Designing a nanobody against a core-binding domain protein

The target is a core-binding (CB) domain-containing protein from Acidobacteriota, possibly just one domain of it. The site is mostly helical, with adjoining loops, and mixes hydrophobic side chains with polar and charged ones.

The target sequence is: MTEMRKRMIESLQPAGFSERTQEAYVRAGRRLAEHYHKSPDLITEEELRQYFLYIKNVKKYARPTTTIALCGIKFFFEKTLGTRWDDL

The starting binder, a 120-residue nanobody, is: EVQLLESGGGEVQPGGSLRLSCAASGFTISYSLMSWYRQAPGKQREWVSVIMENGMTMYAESVKGRFTISRDNAKNTLYLQMSSLRAEDTAVYYCARYDIGEDDGVEDSWGQGTLVTVKP

Co-folded model of the target and the binder:
């Protein structure tokens, strides 16, 4: 278990999400990290923008799945890392 | 039985304001991912805004700064406060609940929609 994954889980647990929601958000962060082969905390704003275009246009995720991924990744950056990414 | 009932739509002049409501029953809205979508005639359904279970919010760029999503957990009701309305905001607005499960198994519930018409 990576340190970033552990930190994300620890920040999700007190936030009032169901266990299923926590799993979906952690999964979104994992997929982002796997896409770029680097720790999620090293991923830039431009890489995030390109990732969301990728999952929408290439993977053709349904809009609910894309929204869930966006929410999980926003939570990770804002609450786990303490970063503000107003463009998401 | 899950039900979502939108209301508050109507006709408004450009620059005007409306507040949409979505009364939820059959579940507790603070335990779900709740969002607003809209669909203009002849266009694809478009995501507008989402409120997360912990209260964090996000907006489509086209509405950022003009629309505010909120909820009243005691009334089990989701809101969309719309201001500075423009003709391109004319659409049927839908409230949606997402029940998050497996990666491709998101179960969603939708209301019937409420029509917002911004007069030219």
């Amino acid at each position: 278990m990576t340190e970033m994954r552990k930190r994300m889980i620890e920040s999700l647990q007190p936030a009032g999400f169901s266990e299923r929601t926590q799993e979906a958000y952690v999964r979104a962060g994992r997929r982002l990290a796997e896409h770029y082969h680097k720790s999620p905390d090293l991923i830039t704003e431009e890489e995030l923008r390109q990732y969301f275009l990728y999952i929408k246009n290439v993977k053709k995720y349904a809009r609910p799945t894309t929204t869930i991924a966006l929410c999980g990744i926003k939570f990770f950056f804002e609450k786990t890392l303490g970063t503000r990414w107003d463009d998401l | 039985e899950v039900q979502l009932l939108e209301s508050g739509g109507g006709e408004v002049q450009p620059g005007g304001s409306l507040r949409l409501s979505c009364a939820a029953s059959g579940f507790t809205i603070s335990y779900s991912l709740m969002s607003w979508y809209r669909q203009a005639p002849g266009k694809q359904r478009e995501w507008v805004s989402v409120i997360m279970e912990n209260g964090m919010t996000m907006y489509a760029e086209s509405v950022k700064g003009r629309f505010t999503i909120s909820r009243d957990n005691a009334k089990n009701t989701l809101y969309l406060q719309m201001s500075s309305l423009r003709a391109e905001d004319t659409a049927v607005y839908y409230c949606a609940r997402y029940d998050i499960g497996e990666d491709d198994g998101v179960e969603d519930s939708w209301g019937q929609g409420t029509l917002v018409t911004v007069k030219p």

Numbering runs sequentially along each chain and follows no antibody scheme. Every structure and every effect on binding here is a computational prediction, and nothing has been measured.

At the start, the binder's CDR2 loop lies against target Phe17, Tyr25 and the helix bearing Cys71 and Lys74. CDR3 covers target Pro64 and Ile68, while CDR1 and the framework add contacts nearby. Each trial mutates the baseline, meaning the best binder so far, and only improvements are carried forward.

Is there any binding benefit from M56Y, which replaces a CDR2 methionine resting against target Lys74, Phe75, Glu78 and Lys79? None; it is a predicted liability. The variant cannot be placed reliably on the target. A rigid ring may fit poorly where a flexible chain follows the helix surface.

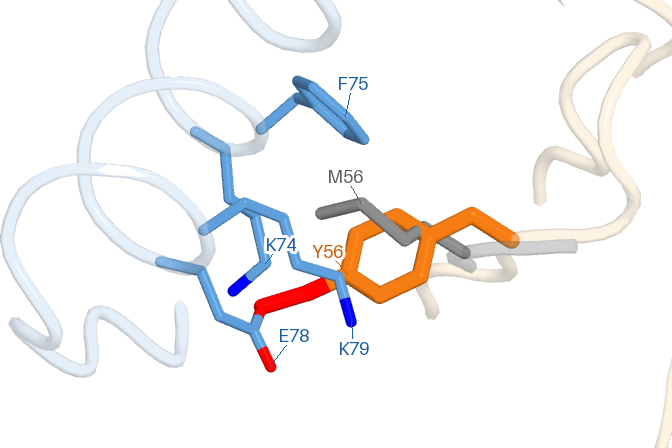
M56Y is shown with the old side chain in gray, the new one in orange, and target Lys74, Phe75, Glu78 and Lys79 in blue. Only one of the repeated predictions is pictured each time, with dashes for its possible hydrogen bonds; the discussion ignores those that don't recur across predictions.

What verdict would you give M52L, at a CDR2 methionine nestled among target Phe17, Tyr25 and Cys71? Unfavourable; predicted binding goes down. No dependable binding arrangement emerges. Leucine is also nonpolar, so hydrophobicity alone seems insufficient here.

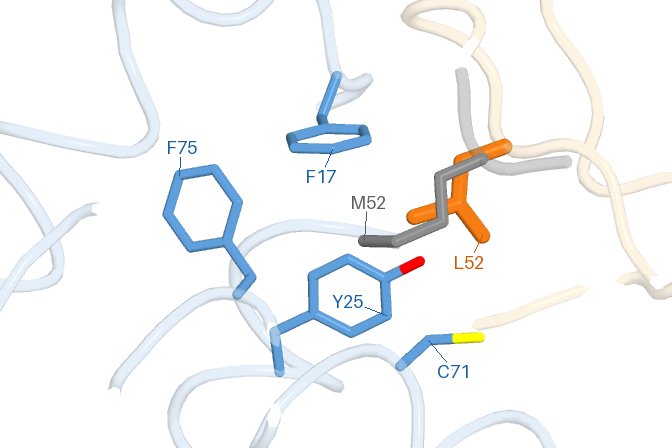
M52L is shown with target Phe17, Tyr25, Cys71 and Phe75.

T57K changes a CDR2 threonine that only grazes target Lys74. Should the variant keep, gain or lose binding? It is expected to keep it, and the baseline stays. The new lysine is just as peripheral, which may be why its positive charge is tolerated.

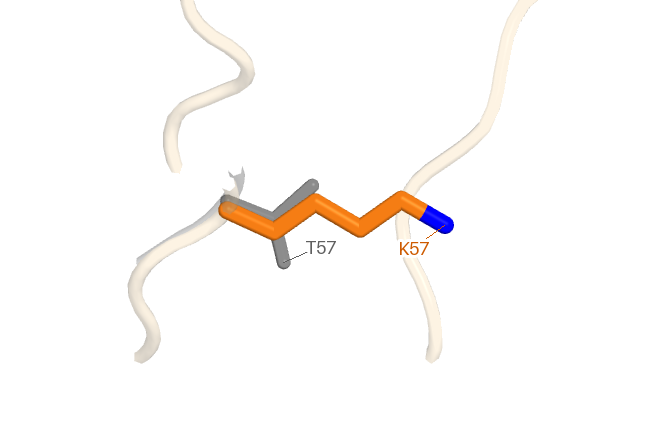
T57K is shown with no target residue close enough to be drawn.

Binder Met52 meets target Phe17, Tyr25 and Cys71, while Tyr98 in CDR3 covers target Pro64 and Thr67. How does M52I+Y98Q look for binding? Poor; modelled binding deteriorates. The binder's placement becomes uncertain. Branching at 52 or loss of the ring at 98 could be responsible, and this trial cannot separate them.

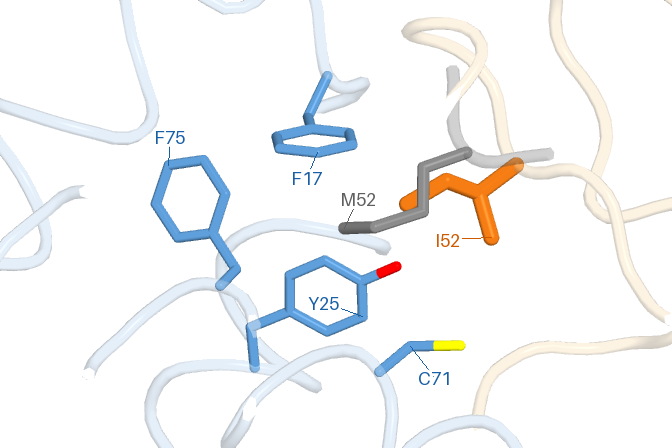
M52I is shown with target Phe17, Tyr25, Cys71 and Phe75.

Does M56I improve binding, given that the methionine lies along target Lys74, Phe75, Glu78 and Lys79? No, it is predicted to make binding worse. There is no trustworthy complex to inspect. With both tyrosine and isoleucine falling short, methionine's slender reach probably matters.

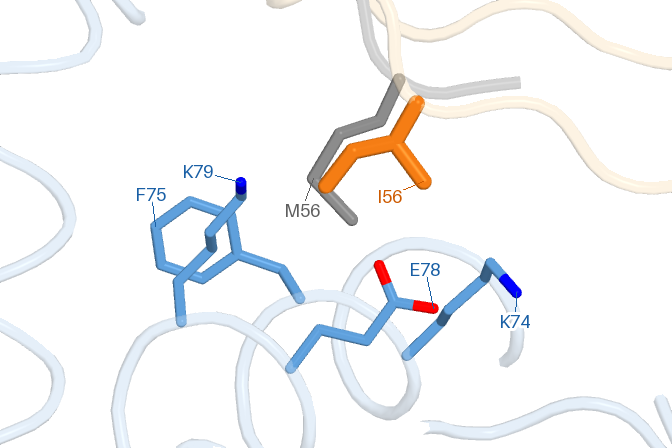
M56I is shown beside target Lys74, Phe75, Glu78 and Lys79.

M58L+D104G changes a CDR2 methionine touching target Leu70, Cys71 and Lys74, and a CDR3 aspartate with no consistent contact. Is the result a worse binder than the baseline? No, it is predicted to bind better, and both mutations are carried forward. Binder Leu58 keeps the same neighbours, Gly104 brushes target Arg27, and the backbone of binder Thr57 gains a hydrogen bond to target Lys74. Leucine may seat CDR2 better, or glycine may relax CDR3; neither can take the credit alone.

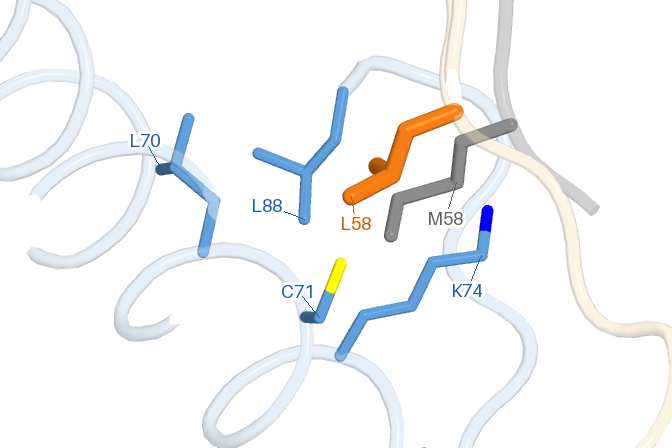
M58L is shown with target Leu70, Cys71, Lys74 and Leu88.

In CDR2, Asn54 leans on target Phe17 and Thr57 makes that backbone bond to target Lys74. Is there any binding benefit from N54L+T57Q? None; the pair is a computed liability. The variant finds no convincing position on the target. Since position 57 tolerates lysine in the starting binder, suspicion falls tentatively on losing the small, polar asparagine.

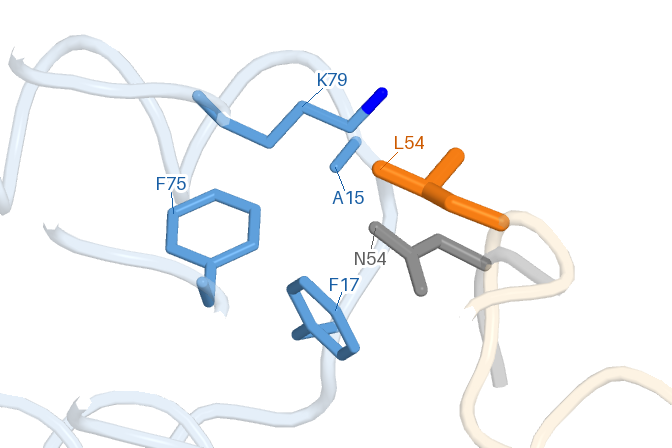
N54L is shown with target Ala15, Phe17, Phe75 and Lys79.

What verdict would you give T57W+I100K, where the threonine's backbone bonds to target Lys74 and the CDR3 isoleucine touches target Arg20 and Ile68? Very unfavourable; predicted binding drops sharply. The new contacts cannot be read with confidence. Lysine plausibly suits neither a positive arginine nor a nonpolar isoleucine, though the bulky tryptophan may also contribute.

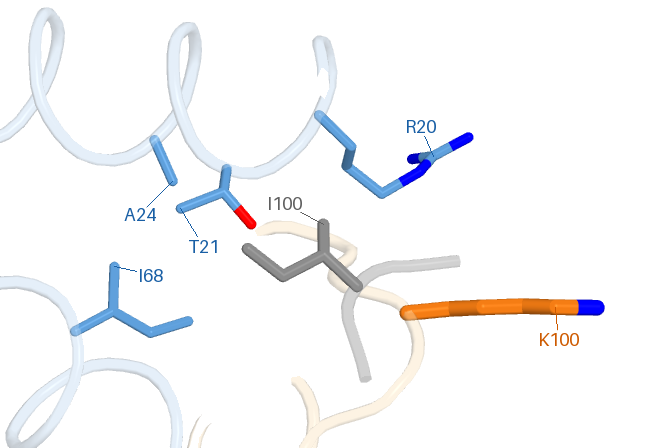
I100K is shown with target Arg20, Thr21, Ala24 and Ile68.

S35T+E102L alters a CDR1 serine that skims target Thr67 and a CDR3 glutamate that forms a salt bridge with target Arg20. Would you expect binding to be kept, gained or lost? The prediction is that it is kept, so the baseline stands. Threonine remains a marginal contact, and leucine lies against the arginine without the charge pairing. The salt bridge appears dispensable, unless the new side chains compensate for it.

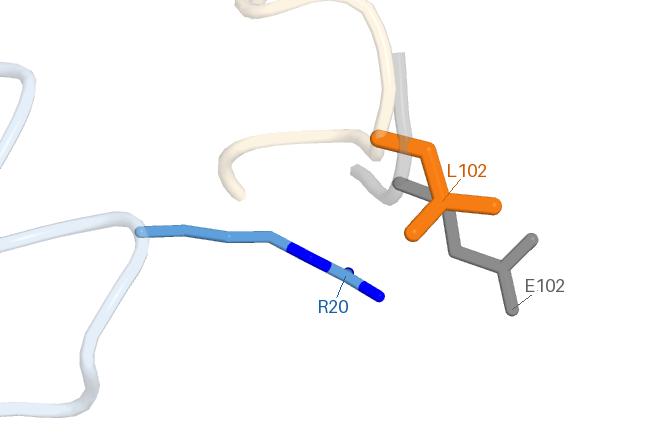
E102L is shown beside target Arg20.

How does I100T look for binding, with the isoleucine set against target Arg20 and Ile68? Poor; computed binding weakens. Threonine still reaches target Ile68 and makes a hydrogen bond to target Thr21, but no longer rests on the arginine. The bond apparently does not repay the lost nonpolar surface.

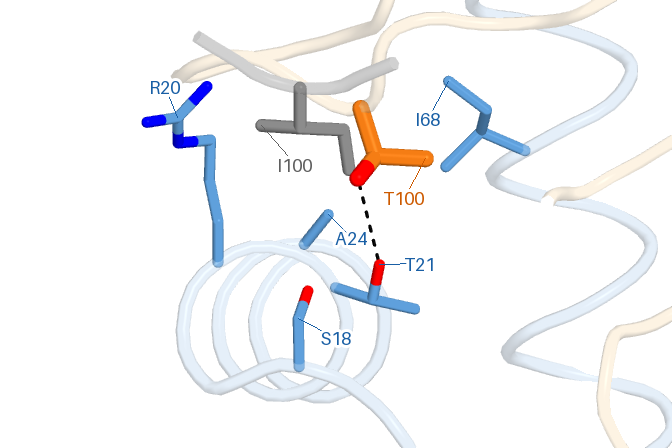
I100T is shown with target Ser18, Arg20, Thr21, Ala24 and Ile68.

Glu53 in CDR2 sits against target Phe17 in this baseline. Does E53I improve binding? No, predicted binding is far worse. The complex has no well-defined arrangement. In the starting design this glutamate hydrogen-bonds to target Thr21 and Tyr25, which suggests polar surroundings that isoleucine cannot satisfy.

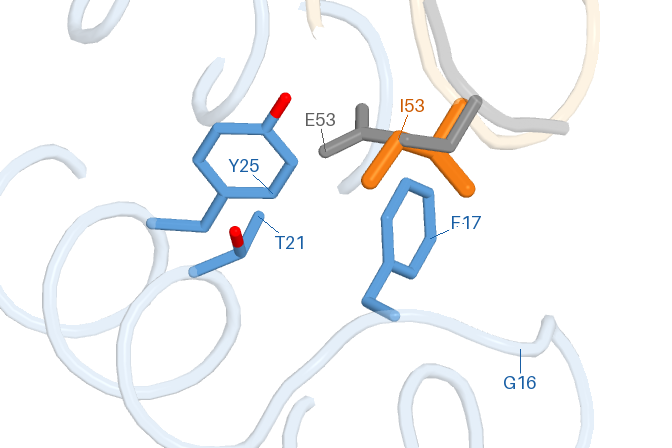
E53I, laid onto the earlier design's pose, is shown with target Gly16, Phe17, Thr21 and Tyr25.

M52D replaces the methionine among target Phe17, Tyr25 and Cys71 with a short acid. Is the binder worse for it? No, modelled binding is better, and this becomes the baseline. Aspartate stays against target Phe17 and hydrogen-bonds to Tyr25. Binder Glu53 now bonds to the backbone of target Ser18 and touches Thr21, and binder Trp47 meets target Thr67. Meanwhile binder Leu33 leaves target Ile68, and binder Met56 leaves target Glu78 and Lys79. Pairing a carboxylate with the tyrosine hydroxyl seems to settle CDR2 in a way that outweighs these losses.

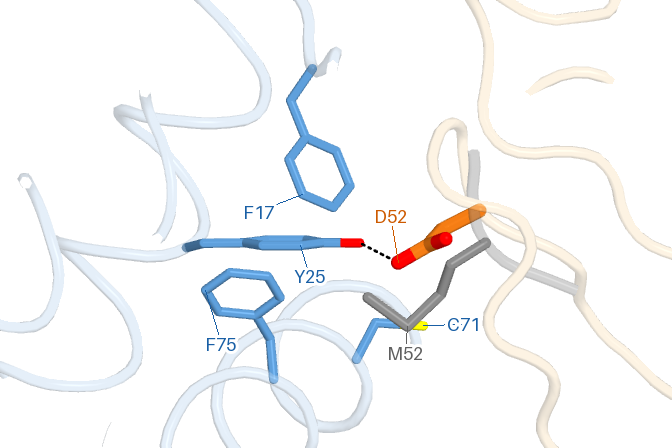
M52D is shown with target Phe17, Tyr25, Cys71 and Phe75.

Binder Thr57 retains its backbone bond to target Lys74, while binder Ile100 now touches target Arg20, Thr21 and Ile68 and bonds to that arginine through its own backbone. Is there any binding benefit from T57Q+I100W? None; it is a large predicted liability. No reliable placement results. Tryptophan may be too big for the space at 100, although the glutamine's share is unknown.

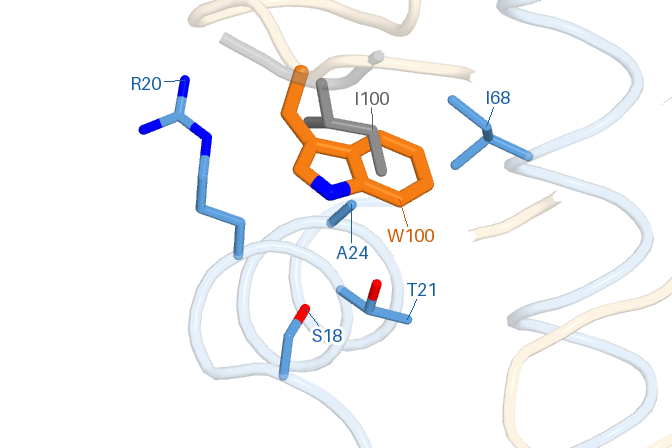
I100W is shown with target Ser18, Arg20, Thr21, Ala24 and Ile68.

What verdict would you give D52P+E102N, where the aspartate engages target Phe17 and Tyr25 and the glutamate pairs with target Arg20? Strongly unfavourable; computed binding falls a long way. Proline touches target Cys71 instead, and asparagine hydrogen-bonds to the arginine. Binder Glu53 and Asn54 lose their bonds to the target backbone at Ser18 and Ala15, and binder Met56 trades target Cys71 for Glu78 and Lys79. Since an earlier variant tolerates losing the salt bridge, disruption of CDR2 is the likelier cause.

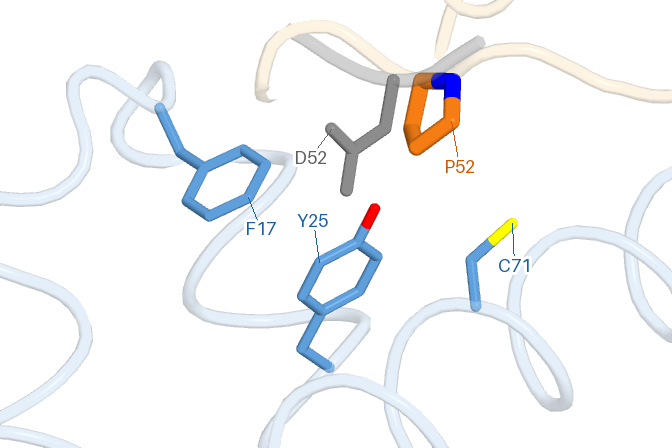
D52P is shown with target Phe17, Tyr25 and Cys71.

Y31N+D108E changes a CDR1 tyrosine with no lasting contact and a CDR3 aspartate that scarcely reaches target Pro64. Should this variant keep, gain or lose binding? It is expected to gain, and both mutations join the baseline. Binder Asn31 still has no steady partner, while Glu108 settles against the proline. Glutamate's extra carbon may supply the reach, but an indirect effect from position 31 remains possible.

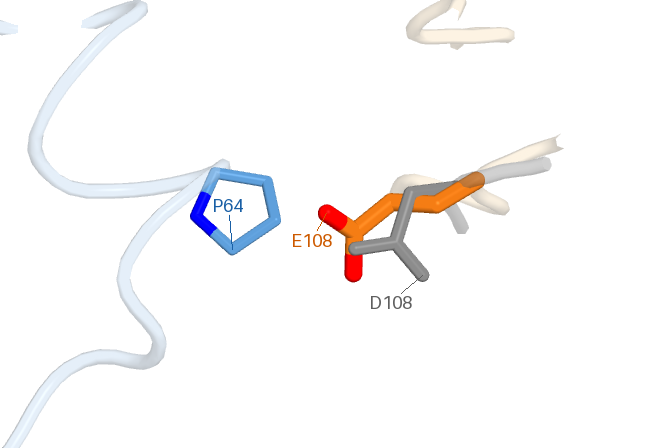
D108E is shown beside target Pro64.

In CDR3, Tyr98 spans target Pro64, Thr67 and Ile68, and Gly101 lightly brushes target Arg20. How does Y98M+G101Q look for binding? Unremarkable, with predicted binding about unchanged and the baseline retained. Methionine covers the same patch, and glutamine stays at the fringe. Nonpolar coverage at 98 may matter more than the ring itself.

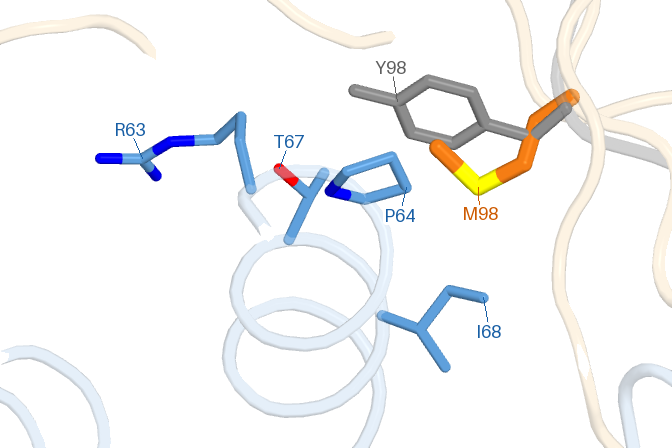
Y98M is shown with target Arg63, Pro64, Thr67 and Ile68.

Does D52M improve binding, putting methionine back where aspartate touches target Phe17 and bonds to Tyr25? No, it makes modelled binding much worse. Methionine contacts both residues and target Cys71, but the hydrogen bond is gone. Binder Glu53 switches from the backbone of target Ser18 to Tyr25, binder Trp47 moves from target Arg63 and Thr67 to Leu70, and binder Leu33 regains target Ile68. This lone reversal supports the idea that aspartate organises the surrounding polar contacts.

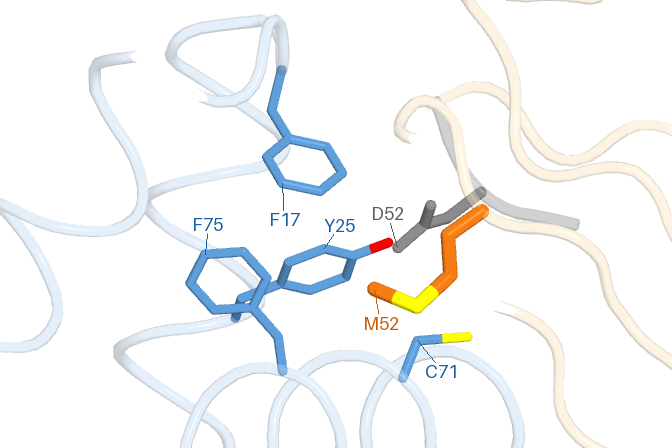
D52M is shown with target Phe17, Tyr25, Cys71 and Phe75.

D52L+Y98L replaces the aspartate at target Phe17 and Tyr25, and the tyrosine over target Pro64, Thr67 and Ile68. Is this a worse binder than the baseline? Yes, it is predicted to bind far worse. Binder Leu52 touches target Phe17, Tyr25 and Cys71 without a hydrogen bond, and binder Leu98 misses target Ile68. Binder Glu53 loses its bonds to target Ser18, though binder Tyr37 and Met56 recover earlier contacts. The loss of polar bonds in CDR2 probably matters, and reduced coverage at 98 may add to it.

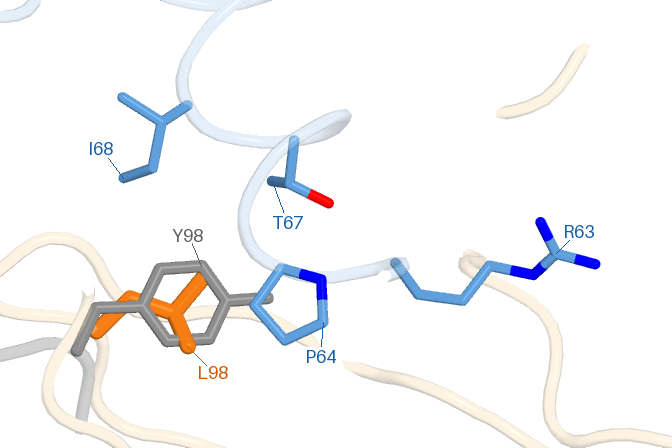
Y98L is shown with target Arg63, Pro64, Thr67 and Ile68.

The best design overall carries Y31N+M52D+M58L+D104G+D108E. It is predicted to bind far better than the start, with moderate confidence in the modelled interface.

Its sequence is: EVQLLESGGGEVQPGGSLRLSCAASGFTISNSLMSWYRQAPGKQREWVSVIDENGMTLYAESVKGRFTISRDNAKNTLYLQMSSLRAEDTAVYYCARYDIGEDGGVEESWGQGTLVTVKP

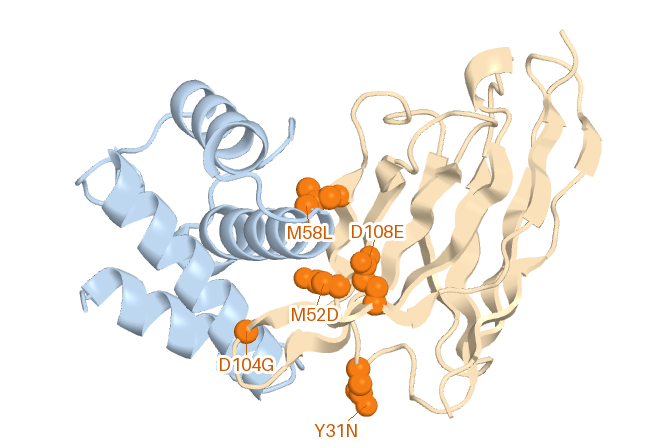
The whole final complex is shown with the target in pale blue, the binder in pale orange, and side chains that differ from the start as orange spheres.

The predictions favour a polar stretch of CDR2 facing target Ala15 to Tyr25. Binder Asp52, bonded to target Tyr25, is the only improvement isolated by single mutations. Beside it, binder Glu53 bonds to target Ser18 and Thr21, and binder Asn54 to the backbone of target Ala15. Along the target helix bearing Cys71 and Lys74, the favoured binder has flexible Met56, a backbone bond from position 57 and nonpolar Leu58.

In CDR3, the predictions favour a medium-sized hydrophobic residue, isoleucine, at 100, and tyrosine or methionine at 98 to span target Pro64, Thr67 and Ile68. Binder Val106, Glu108 and the framework's Tyr37 and Trp47 also line this part of the site. The binder's Asn31, Leu58, Gly104 and Glu108 are worth keeping, though their support comes only from paired mutations.

The predictions argue against hydrophobic residues at binder positions 52 and 53, tyrosine or isoleucine at 56, and threonine at 100. Paired mutations also cast doubt on leucine at 54 and on charge or extra bulk at 100. Even beside the target's aromatic rings, they favour well-placed hydrogen bonds over more nonpolar contact.